# Side-chain changes in a minibinder against an Acinetobacter DUF3757 protein

The surface that this minibinder covers on the DUF3757 domain-containing protein of Acinetobacter comprises an exposed strand edge, a partly hydrophobic sheet face and the loops around it. The 76-residue binder pairs its fourth strand with the edge and lays its first helix across the face. Every structure here is a model of the complex, and every outcome is predicted from such models rather than measured.

Target sequence: MRNFQVIATLFLSTLCAITSQTQAQELSVVETLKQHQHWGLIQPGIACVEQYQFKPNGEVSIQSLQERVTGTYQYIISPNDFQLPAMVIHFETDNQKPDCTGSSVNQAGTSTTNFLKKGADQKIYFCDDALGKNCSVYLRPEH

Starting binder sequence: MEKEFERGGHKYKVVFDPKTMEATIYQLDAEEEKSLTFKIESDVDTTSMEFLDNIAYPLYKKFKDKYGIDDEDDEQ

Folding the sequences together gives this model.
């Protein structure tokens, strides 16, 4: 009886490990991002949330306080699981109003690269490196 | 389409095929051939050199991270 419960507990732990393999069937970070057009960027220490809209035609718009930016976005997908996919945004227009940090720097004609790391609760982290070692800001679904 | 560039003391080439949507980065000055191929997902016009310019840097970053190239002062 008692030894059977111990064996069953170890078997259940192994079964839980097996069922934990179903996490490998979760949506990729790119597929997760595509579930919604509207995302809010959360930056530590900044109460203002930047609003991203990823349109199906490859256009993106970003609202940061008074700043309005438009551009295009694309993904770079690694053939392996060790490197994060990248999202590249090329900025086309910027109204040069103050953003959430108070900056009015014109971003038009520039590009950003963010490596995408899936977090809990549909969060998507923007990382500075393809291995996900430095990730300070994240997107959350909006609407 | 293809573009060559120098960065961090090394020479690279990026080749992009809009039919397959695959981009390959090569290190041209390596004694051993080094290359990586990536899939691109984009809904914009991918036939322009501007598009290739926009992806060259992120491909270079992925190449460095794969091969452990430490090139800290080579930003855009």
């Amino acid at each position: 009886m008692r030894n059977f419960q111990v064996i069953a507990t170890l078997f259940l732990s192994t079964l839980c490990a097996i069922t934990s393999q179903t996490q490998a069937q979760e949506l990729s970070v790119v597929e997760t991002l595509k579930q919604h057009q509207h995302w809010g960027l959360i930056q530590p220490g900044i109460a203002c949330v930047e609003q991203y809209q990823f349109k199906p035609n490859g256009e993106v718009s970003i609202q940061s306080l008074q700043e309005r930016v438009t551009g295009t976005y694309q993904y770079i997908i690694s053939p392996n699981d060790f490197q994060l996919p990248a999202m590249v945004i090329h900025f086309e227009t910027d109204n040069q109003k103050p953003d959430c940090t108070g900056s009015s720097v014109n971003q038009a004609g520039t590009s950003t690269t963010n490596f995408l790391k899936k977090g809990a609760d549909q969060k998507i982290y923007f990382c500075d490196d393809a291995l996900g070692k430095n990730c300070s800001v994240y997107l959350r679904p909006e609407h | 389409m293809e573009k060559e560039f120098e960065r961090g003391g090394h020479k690279y080439k990026v080749v992009f095929d809009p039919k397959t949507m695959e981009a390959t980065i090569y290190q041209l000055d390596a004694e051993e051939e080094k290359s990586l191929t990536f899939k691109i997902e984009s809904d914009v016009d991918t036939t322009s050199m501007e598009f290739l310019d926009n992806i060259a840097y992120p491909l270079y970053k992925k190449f460095k991270d794969k091969y452990g190239i430490d090139d800290e002062d080579d930003e855009q």

Initially, binder Lys39 and Glu41 form backbone hydrogen bonds with target Ile77 and Tyr75, while strand and helix converge on target Ile76. Each step applies changes to the best binder so far, called the parent, and is compared with it.

## 1. p.Phe38Tyr + p.Lys62Trp

The variant p.Phe38Tyr + p.Lys62Trp ranks far lower than the starting design. In the parent, strand residue Phe38 rests on target Ile76, Ser78 and Pro79, while helix residue Lys62 lies against target Ile76, Gln83 and Phe115. The variant cannot be placed reliably on the target, so its contacts offer no explanation.

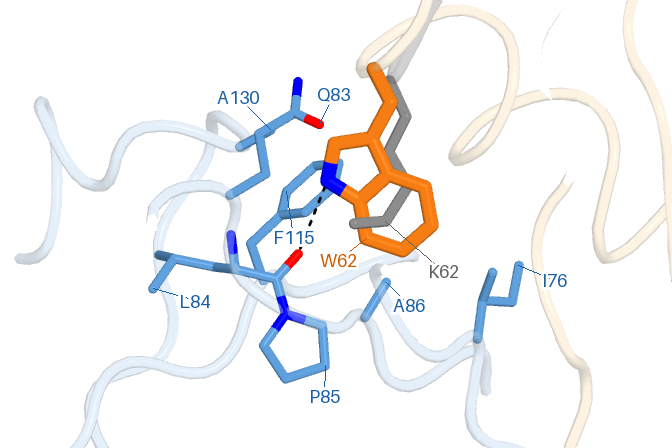
Binder p.Lys62Trp, with the old side chain gray, the new one orange, and target residues including Ile76, Gln83 and Phe115 blue. Here and below, any dashes link polar atoms that lie close in one sampled model; some don't hold up in repeat predictions, and the text doesn't count them.

## 2. p.Lys39Arg + p.Ile40Gln + p.Val44Met

The predicted effect of p.Lys39Arg + p.Ile40Gln + p.Val44Met is strongly negative. The parent's Lys39 pairs with the target strand, its Ile40 touches target Ile76, and its loop residue Val44 meets target Gly58 and Thr72. A polar glutamine may suit Ile76 poorly, but no dependable model of the new interface emerges.

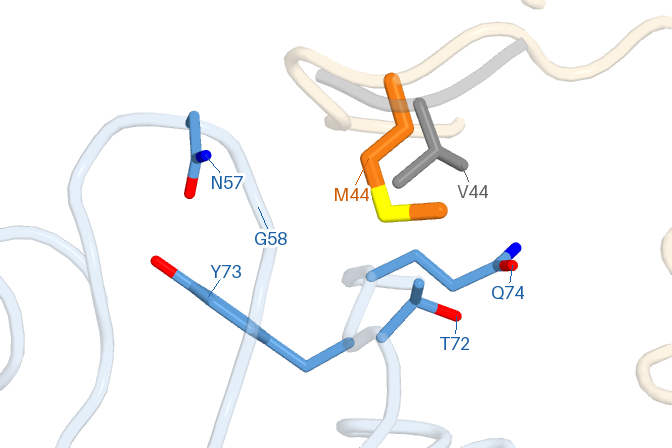
Binder p.Val44Met beside target Asn57, Gly58 and Thr72.

## 3. p.Lys39Ser + p.Leu59Phe + p.Lys62Arg

By the score, p.Lys39Ser + p.Leu59Phe + p.Lys62Arg is far inferior. Binder Ser39 preserves the strand pairing, and Phe59 on the helix still touches target Ile76. Binder Arg62 retains target Leu84 and Phe115 but loses the lysine's contacts with Ile76, Ser78 and Gln83, suggesting that its broad charged group fits poorly.

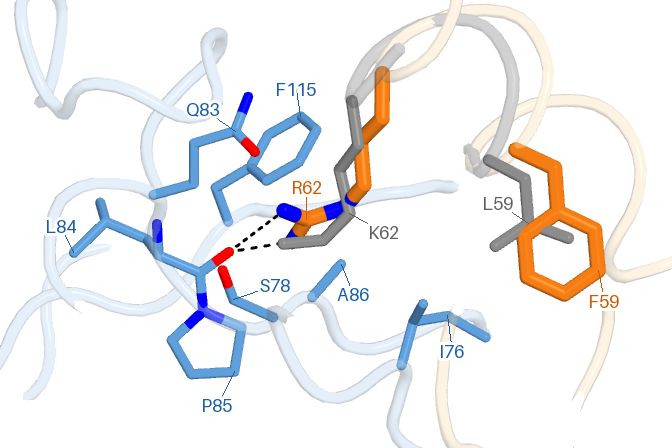
Binder p.Leu59Phe + p.Lys62Arg near target Ile76, Ser78, Leu84 and Phe115.

## 4. p.Ile40Arg + p.Tyr57Gly

The pair p.Ile40Arg + p.Tyr57Gly is predicted to be severely damaging. Binder Arg40 adds a hydrogen bond to target Gln74 and still touches Ile76, but binder Pro58 and Lys62 both leave that isoleucine. The parent's Tyr57 only grazes target Thr113, so any harm from glycine may come through a less stable helix. A charge beside hydrophobic Ile76 could also contribute.

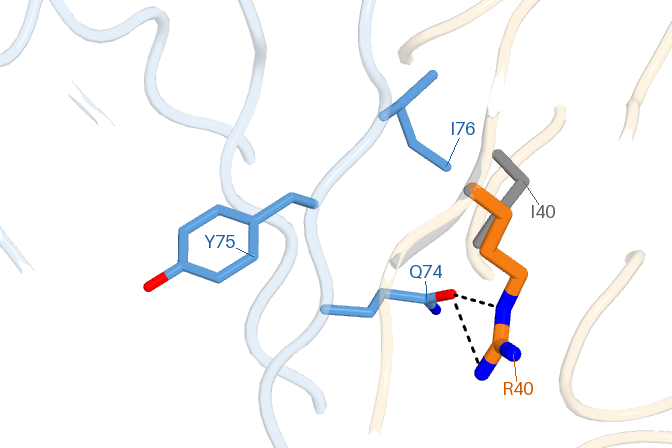
Binder p.Ile40Arg against target Gln74, Tyr75 and Ile76.

## 5. p.Asp43Gln + p.Lys62Ala

With p.Asp43Gln + p.Lys62Ala, the design ranks far higher and becomes the parent. In the binder loop, Gln43 keeps the contact with target Asn57 and extends to Gly58. Binder Ala62 retains its backbone hydrogen bond to target Gln83 and its contact with Phe115, while giving up the lysine's bonds to Ser78 and Leu84. Those bonds may not have repaid the cost of holding a charge in largely nonpolar surroundings, although the loop change could share the credit.

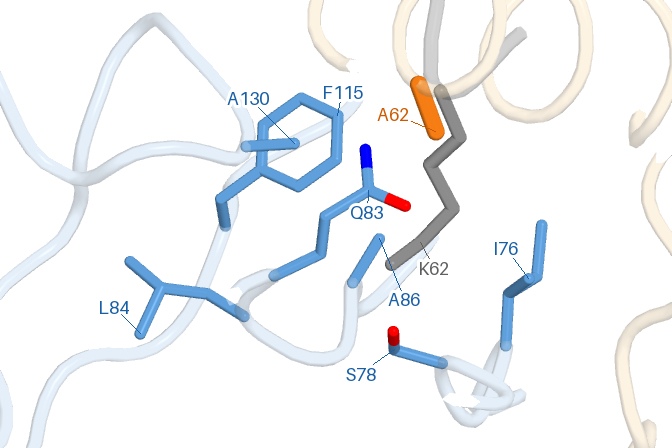
Binder p.Lys62Ala among target Ile76, Ser78, Gln83, Leu84 and Phe115.

## 6. p.Asn54Glu + p.Lys66Glu

The helix changes p.Asn54Glu + p.Lys66Glu are predicted to be tolerated, ranking about level with the parent, which is retained. Binder Glu54 stays against target His90 and forms hydrogen bonds with it and Ser111. Binder Glu66, replacing a scarcely engaged lysine, bonds to target Asn80 and touches Phe82. These polar bonds may do little more than replace bonds to water.

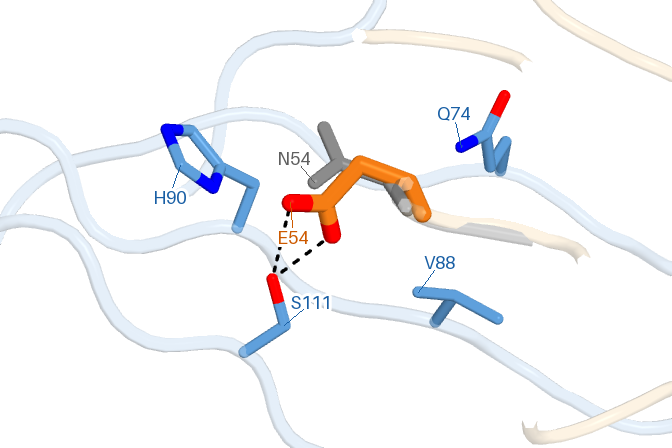
Binder p.Asn54Glu beside target Gln74, Val88, His90 and Ser111.

## 7. p.Phe38Ile + p.Leu59Phe + p.Lys66Arg

A large negative effect is predicted for p.Phe38Ile + p.Leu59Phe + p.Lys66Arg. Binder Ile38 keeps target Ile76 and Pro79 but no longer reaches Ser78. Binder Phe59 remains on Ile76, Arg66 stays peripheral, and Ala62 separates from target Phe115. Removing a ring from the strand while adding one to the helix may disturb their joint fit around Ile76.

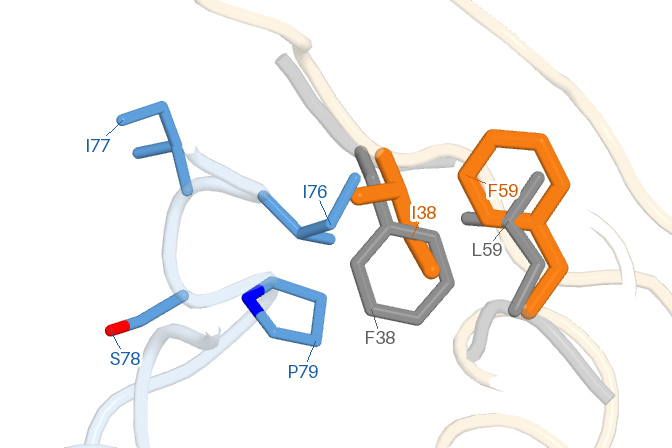
Binder p.Phe38Ile + p.Leu59Phe over target Ile76, Ser78 and Pro79.

## 8. p.Ser42Tyr + p.Asp65Trp

The variant p.Ser42Tyr + p.Asp65Trp is inferior by the score. In the binder loop, Tyr42 touches target Gln74 as serine did. On the helix, Trp65 lies against target Phe82, Gln83 and Leu131, abandoning the aspartate's hydrogen bond to the Ala130 backbone. Binder Lys61 also leaves target Phe115. The added aromatic surface apparently fails to offset these losses.

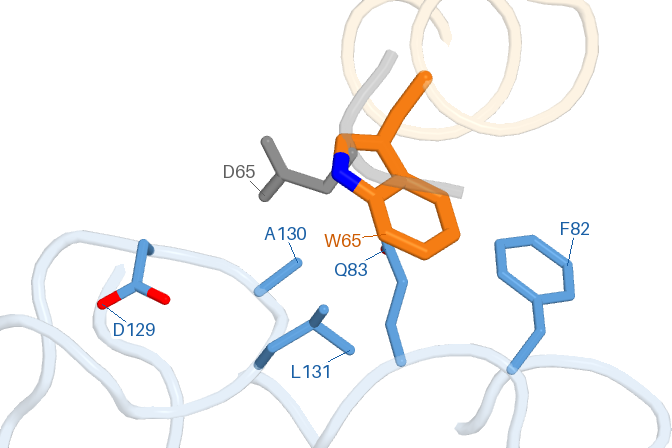
Binder p.Asp65Trp near target Phe82, Gln83, Ala130 and Leu131.

## 9. p.Asn54Leu + p.Asp65Glu

The predicted effect of p.Asn54Leu + p.Asp65Glu is positive, and both changes are carried forward. Where asparagine touched only target His90, binder Leu54 also covers Gln74 and Val88. Binder Glu65 reproduces the aspartate's contacts, including the bond to target Ala130 and the proximity to like-charged Asp129. Fuller nonpolar coverage of the sheet is a plausible cause, though leucine is not tested alone.

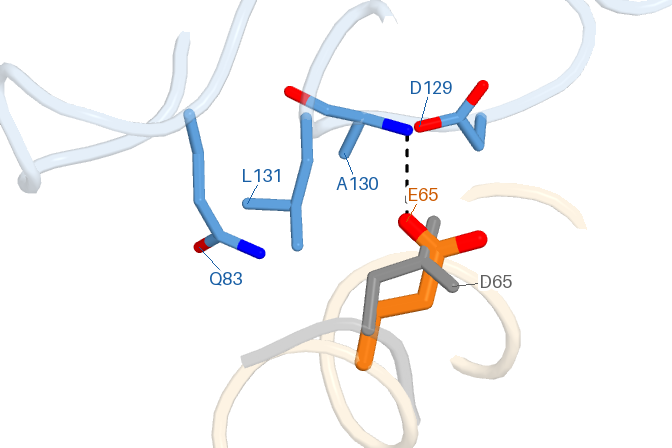
Binder p.Asp65Glu beside target Asp129, Ala130 and Leu131.

## 10. p.Leu36Tyr + p.Glu41Asp + p.Phe51Lys

Combining p.Leu36Tyr + p.Glu41Asp + p.Phe51Lys gives a design that ranks lower. On the binder strand, Tyr36 gains hydrogen bonds to target Ser78 and Gln83, while the shorter Asp41 keeps the salt bridge to target Lys34 but loses Ile77. On the helix, Lys51 only brushes target Gln74, where phenylalanine rested, and binder Ser42 and Leu54 also lose that residue. Loosening around Gln74 may outweigh the new bonds.

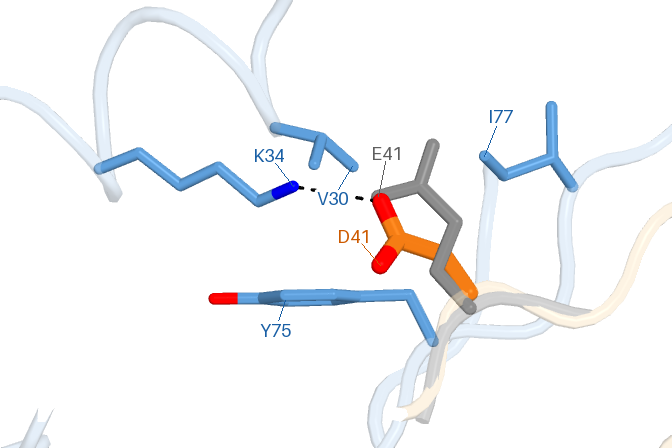
Binder p.Glu41Asp with target Val30, Lys34, Tyr75 and Ile77.

## 11. p.Glu41Lys + p.Lys61Phe

The changes p.Glu41Lys + p.Lys61Phe are predicted to be highly damaging. Binder Lys41 maintains the strand pairing but replaces the salt bridge to target Lys34 with a potentially repulsive charge. On the helix, Phe61 still touches target Phe115 but cannot supply the lysine's hydrogen bond to the Asp128 backbone. Either change could account for the decline.

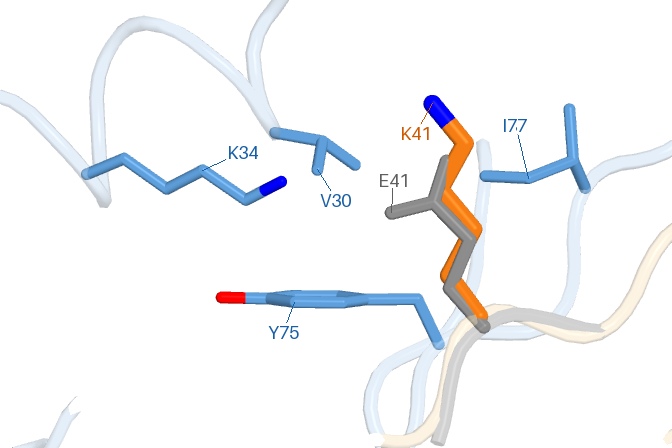
Binder p.Glu41Lys with target Val30, Lys34, Tyr75 and Ile77.

## 12. p.Gln43Asn + p.Ala62Tyr + p.Lys66Tyr

By the score, p.Gln43Asn + p.Ala62Tyr + p.Lys66Tyr is superior, and it becomes the parent. Binder Ala62 offered only a backbone bond to target Gln83. Tyr62 keeps this, settles among target Ile76, Ser78, Gln83, Leu84, Ala86, Phe115 and Ala130, and hydrogen-bonds to the Leu84 and Ala86 backbones. An uncharged ring with a hydroxyl tip seems well matched to a nonpolar pocket with exposed backbone groups. The other changes may also help: binder Asn43 bonds to the backbone of target Pro56, and Tyr66 lies against target Phe82 and Gln83.

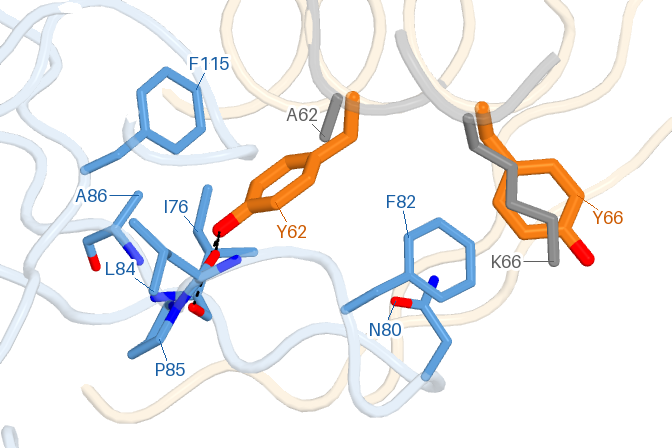
Binder p.Ala62Tyr + p.Lys66Tyr among target Ile76, Phe82, Leu84, Ala86 and Phe115.

## 13. p.Leu54Lys + p.Glu65Tyr

For p.Leu54Lys + p.Glu65Tyr, the predicted effect is negative. Binder Lys54 retains target His90 but loses Gln74 and Val88. Binder Tyr65 forfeits the bond to target Ala130 and makes only glancing contact with Gln83 and Asp129. Both helix positions engage less of the target, which probably explains the result.

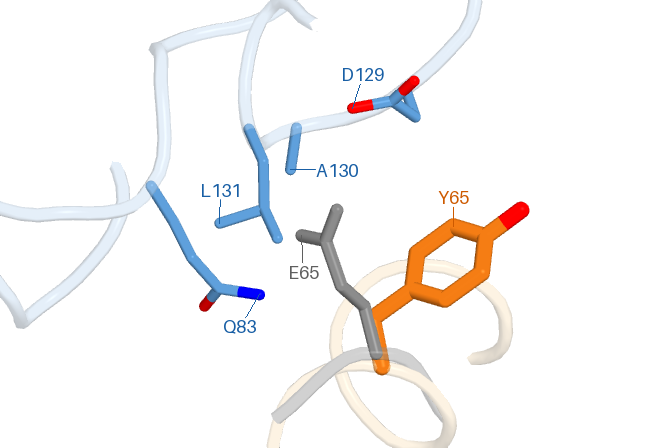
Binder p.Glu65Tyr near target Gln83, Asp129 and Ala130.

## 14. p.Leu54His + p.Lys61His + p.Tyr66Ile

The combination p.Leu54His + p.Lys61His + p.Tyr66Ile ranks lower than the parent. Binder His54 trades contact with target Gln74 and Val88 for a hydrogen bond to His90. Binder His61 loses the bond to target Asp128, and Ile66 does not reach target Phe82. The new polar bond appears insufficient against losses spread along the helix.

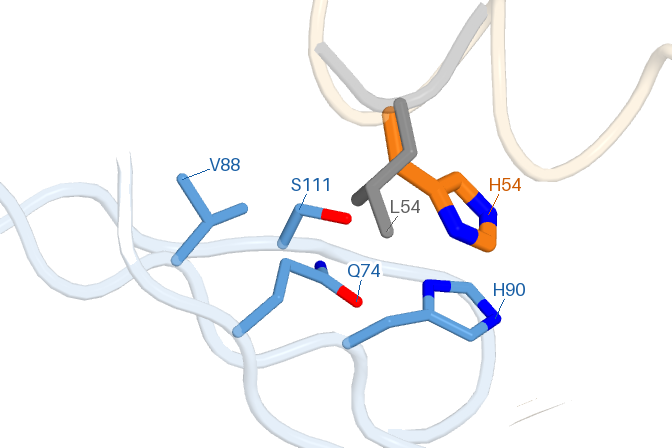
Binder p.Leu54His beside target Gln74, Val88 and His90.

## 15. p.Leu36Pro + p.Phe38Tyr + p.Glu41Leu

The strand changes p.Leu36Pro + p.Phe38Tyr + p.Glu41Leu are predicted to be roughly neutral and are not adopted. Binder position 36 has little contact to lose, and Tyr38 covers target Ile76, Ser78 and Pro79 as phenylalanine does. This tolerance points toward tryptophan as the difficulty in step 1, albeit in a different parent. Binder Leu41 loses the salt bridge to target Lys34 but gains Ile77, perhaps in compensation.

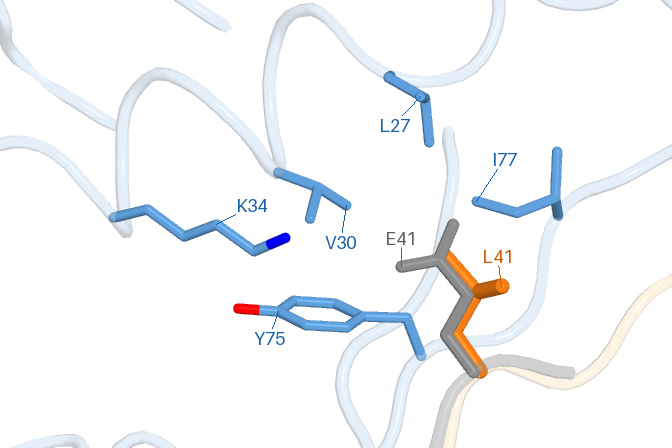
Binder p.Glu41Leu among target Leu27, Val30, Lys34, Tyr75 and Ile77.

## 16. p.Asn43Pro + p.Tyr62Lys

The pair p.Asn43Pro + p.Tyr62Lys is far inferior by the score. Binder Pro43 loses the bond to target Pro56 and shifts to Gly58 and Tyr73. Binder Lys62 forms hydrogen bonds with target Ile76, Ser78 and Leu84, yet lacks much of the ring's packing. As in step 5, a charge in this pocket appears costly, although both comparisons also alter position 43.

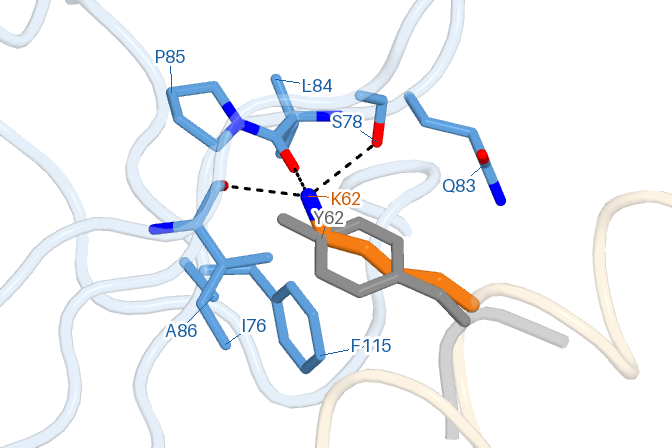
Binder p.Tyr62Lys among target Ile76, Ser78, Leu84, Ala86 and Phe115.

## 17. p.Glu41Leu + p.Ser42Gln

Together, p.Glu41Leu + p.Ser42Gln are predicted to be damaging. Binder Leu41 again exchanges target Lys34 for Ile77. Binder Gln42 hydrogen-bonds to target Tyr73 instead of Gln74, and binder Leu54 loses target Gln74 and Val88. Because Leu41 is tolerated in step 15, glutamine is the likelier cause, though the accompanying changes there may have masked a cost.

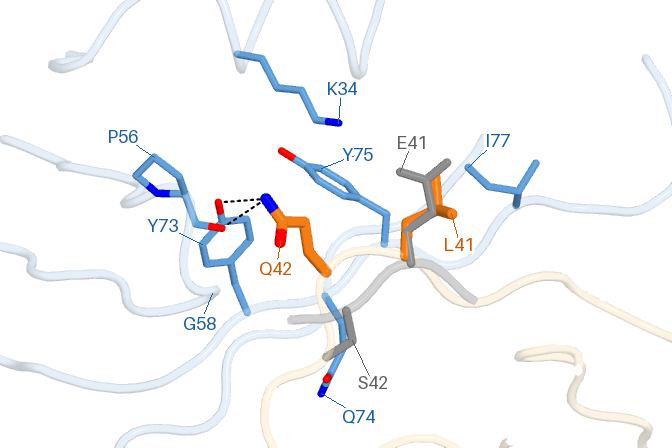
Binder p.Glu41Leu + p.Ser42Gln near target Lys34, Tyr73, Gln74 and Ile77.

## The final design and the target's preferences

The best design overall comes from step 12. It carries p.Asp43Asn + p.Asn54Leu + p.Lys62Tyr + p.Asp65Glu + p.Lys66Tyr, ranks far higher than the start, and has a confidently modeled interface.

Final binder sequence: MEKEFERGGHKYKVVFDPKTMEATIYQLDAEEEKSLTFKIESNVDTTSMEFLDLIAYPLYKYFKEYYGIDDEDDEQ

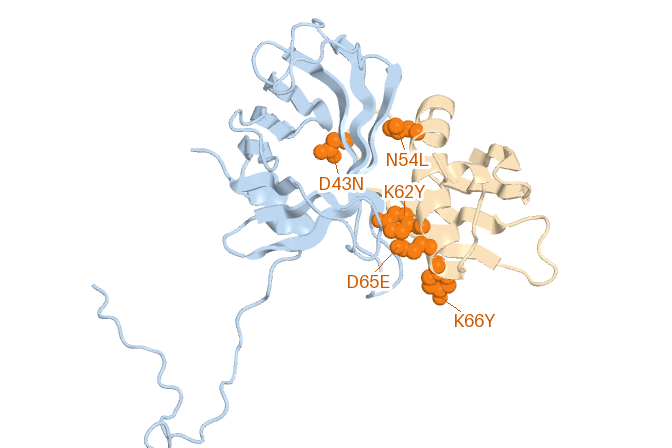
The final complex, with the target pale blue, the binder pale orange and side chains that differ from the start as orange spheres.

Since every step combines changes, preferences at single positions remain inferences. The predictions favor a binder strand paired through positions 39 and 41 with target Ile77 and Tyr75, and nonpolar side chains around target Ile76: an aromatic ring at 38, with Ile40, Pro58 and Leu59. Glutamate at binder position 41 complements target Lys34, although leucine can be tolerated. In the binder loop, small polar Ser42 and Asn43 supply hydrogen bonds.

On the binder helix, the predictions favor Phe51 and Leu54 over the sheet, Lys61 and an acidic residue at 65 bonding to the target backbone, and Tyr66 against target Phe82. Binder position 62 is best uncharged, with tyrosine filling the pocket between target Ile76 and Phe115.

The lower-ranking designs argue against lysine, arginine or tryptophan at binder position 62, polar or charged residues at 40, lysine at 41, phenylalanine at 59 and large aromatics at 65. Across this surface, extra hydrogen bonds are seldom predicted to repay the loss of well-fitted nonpolar contact.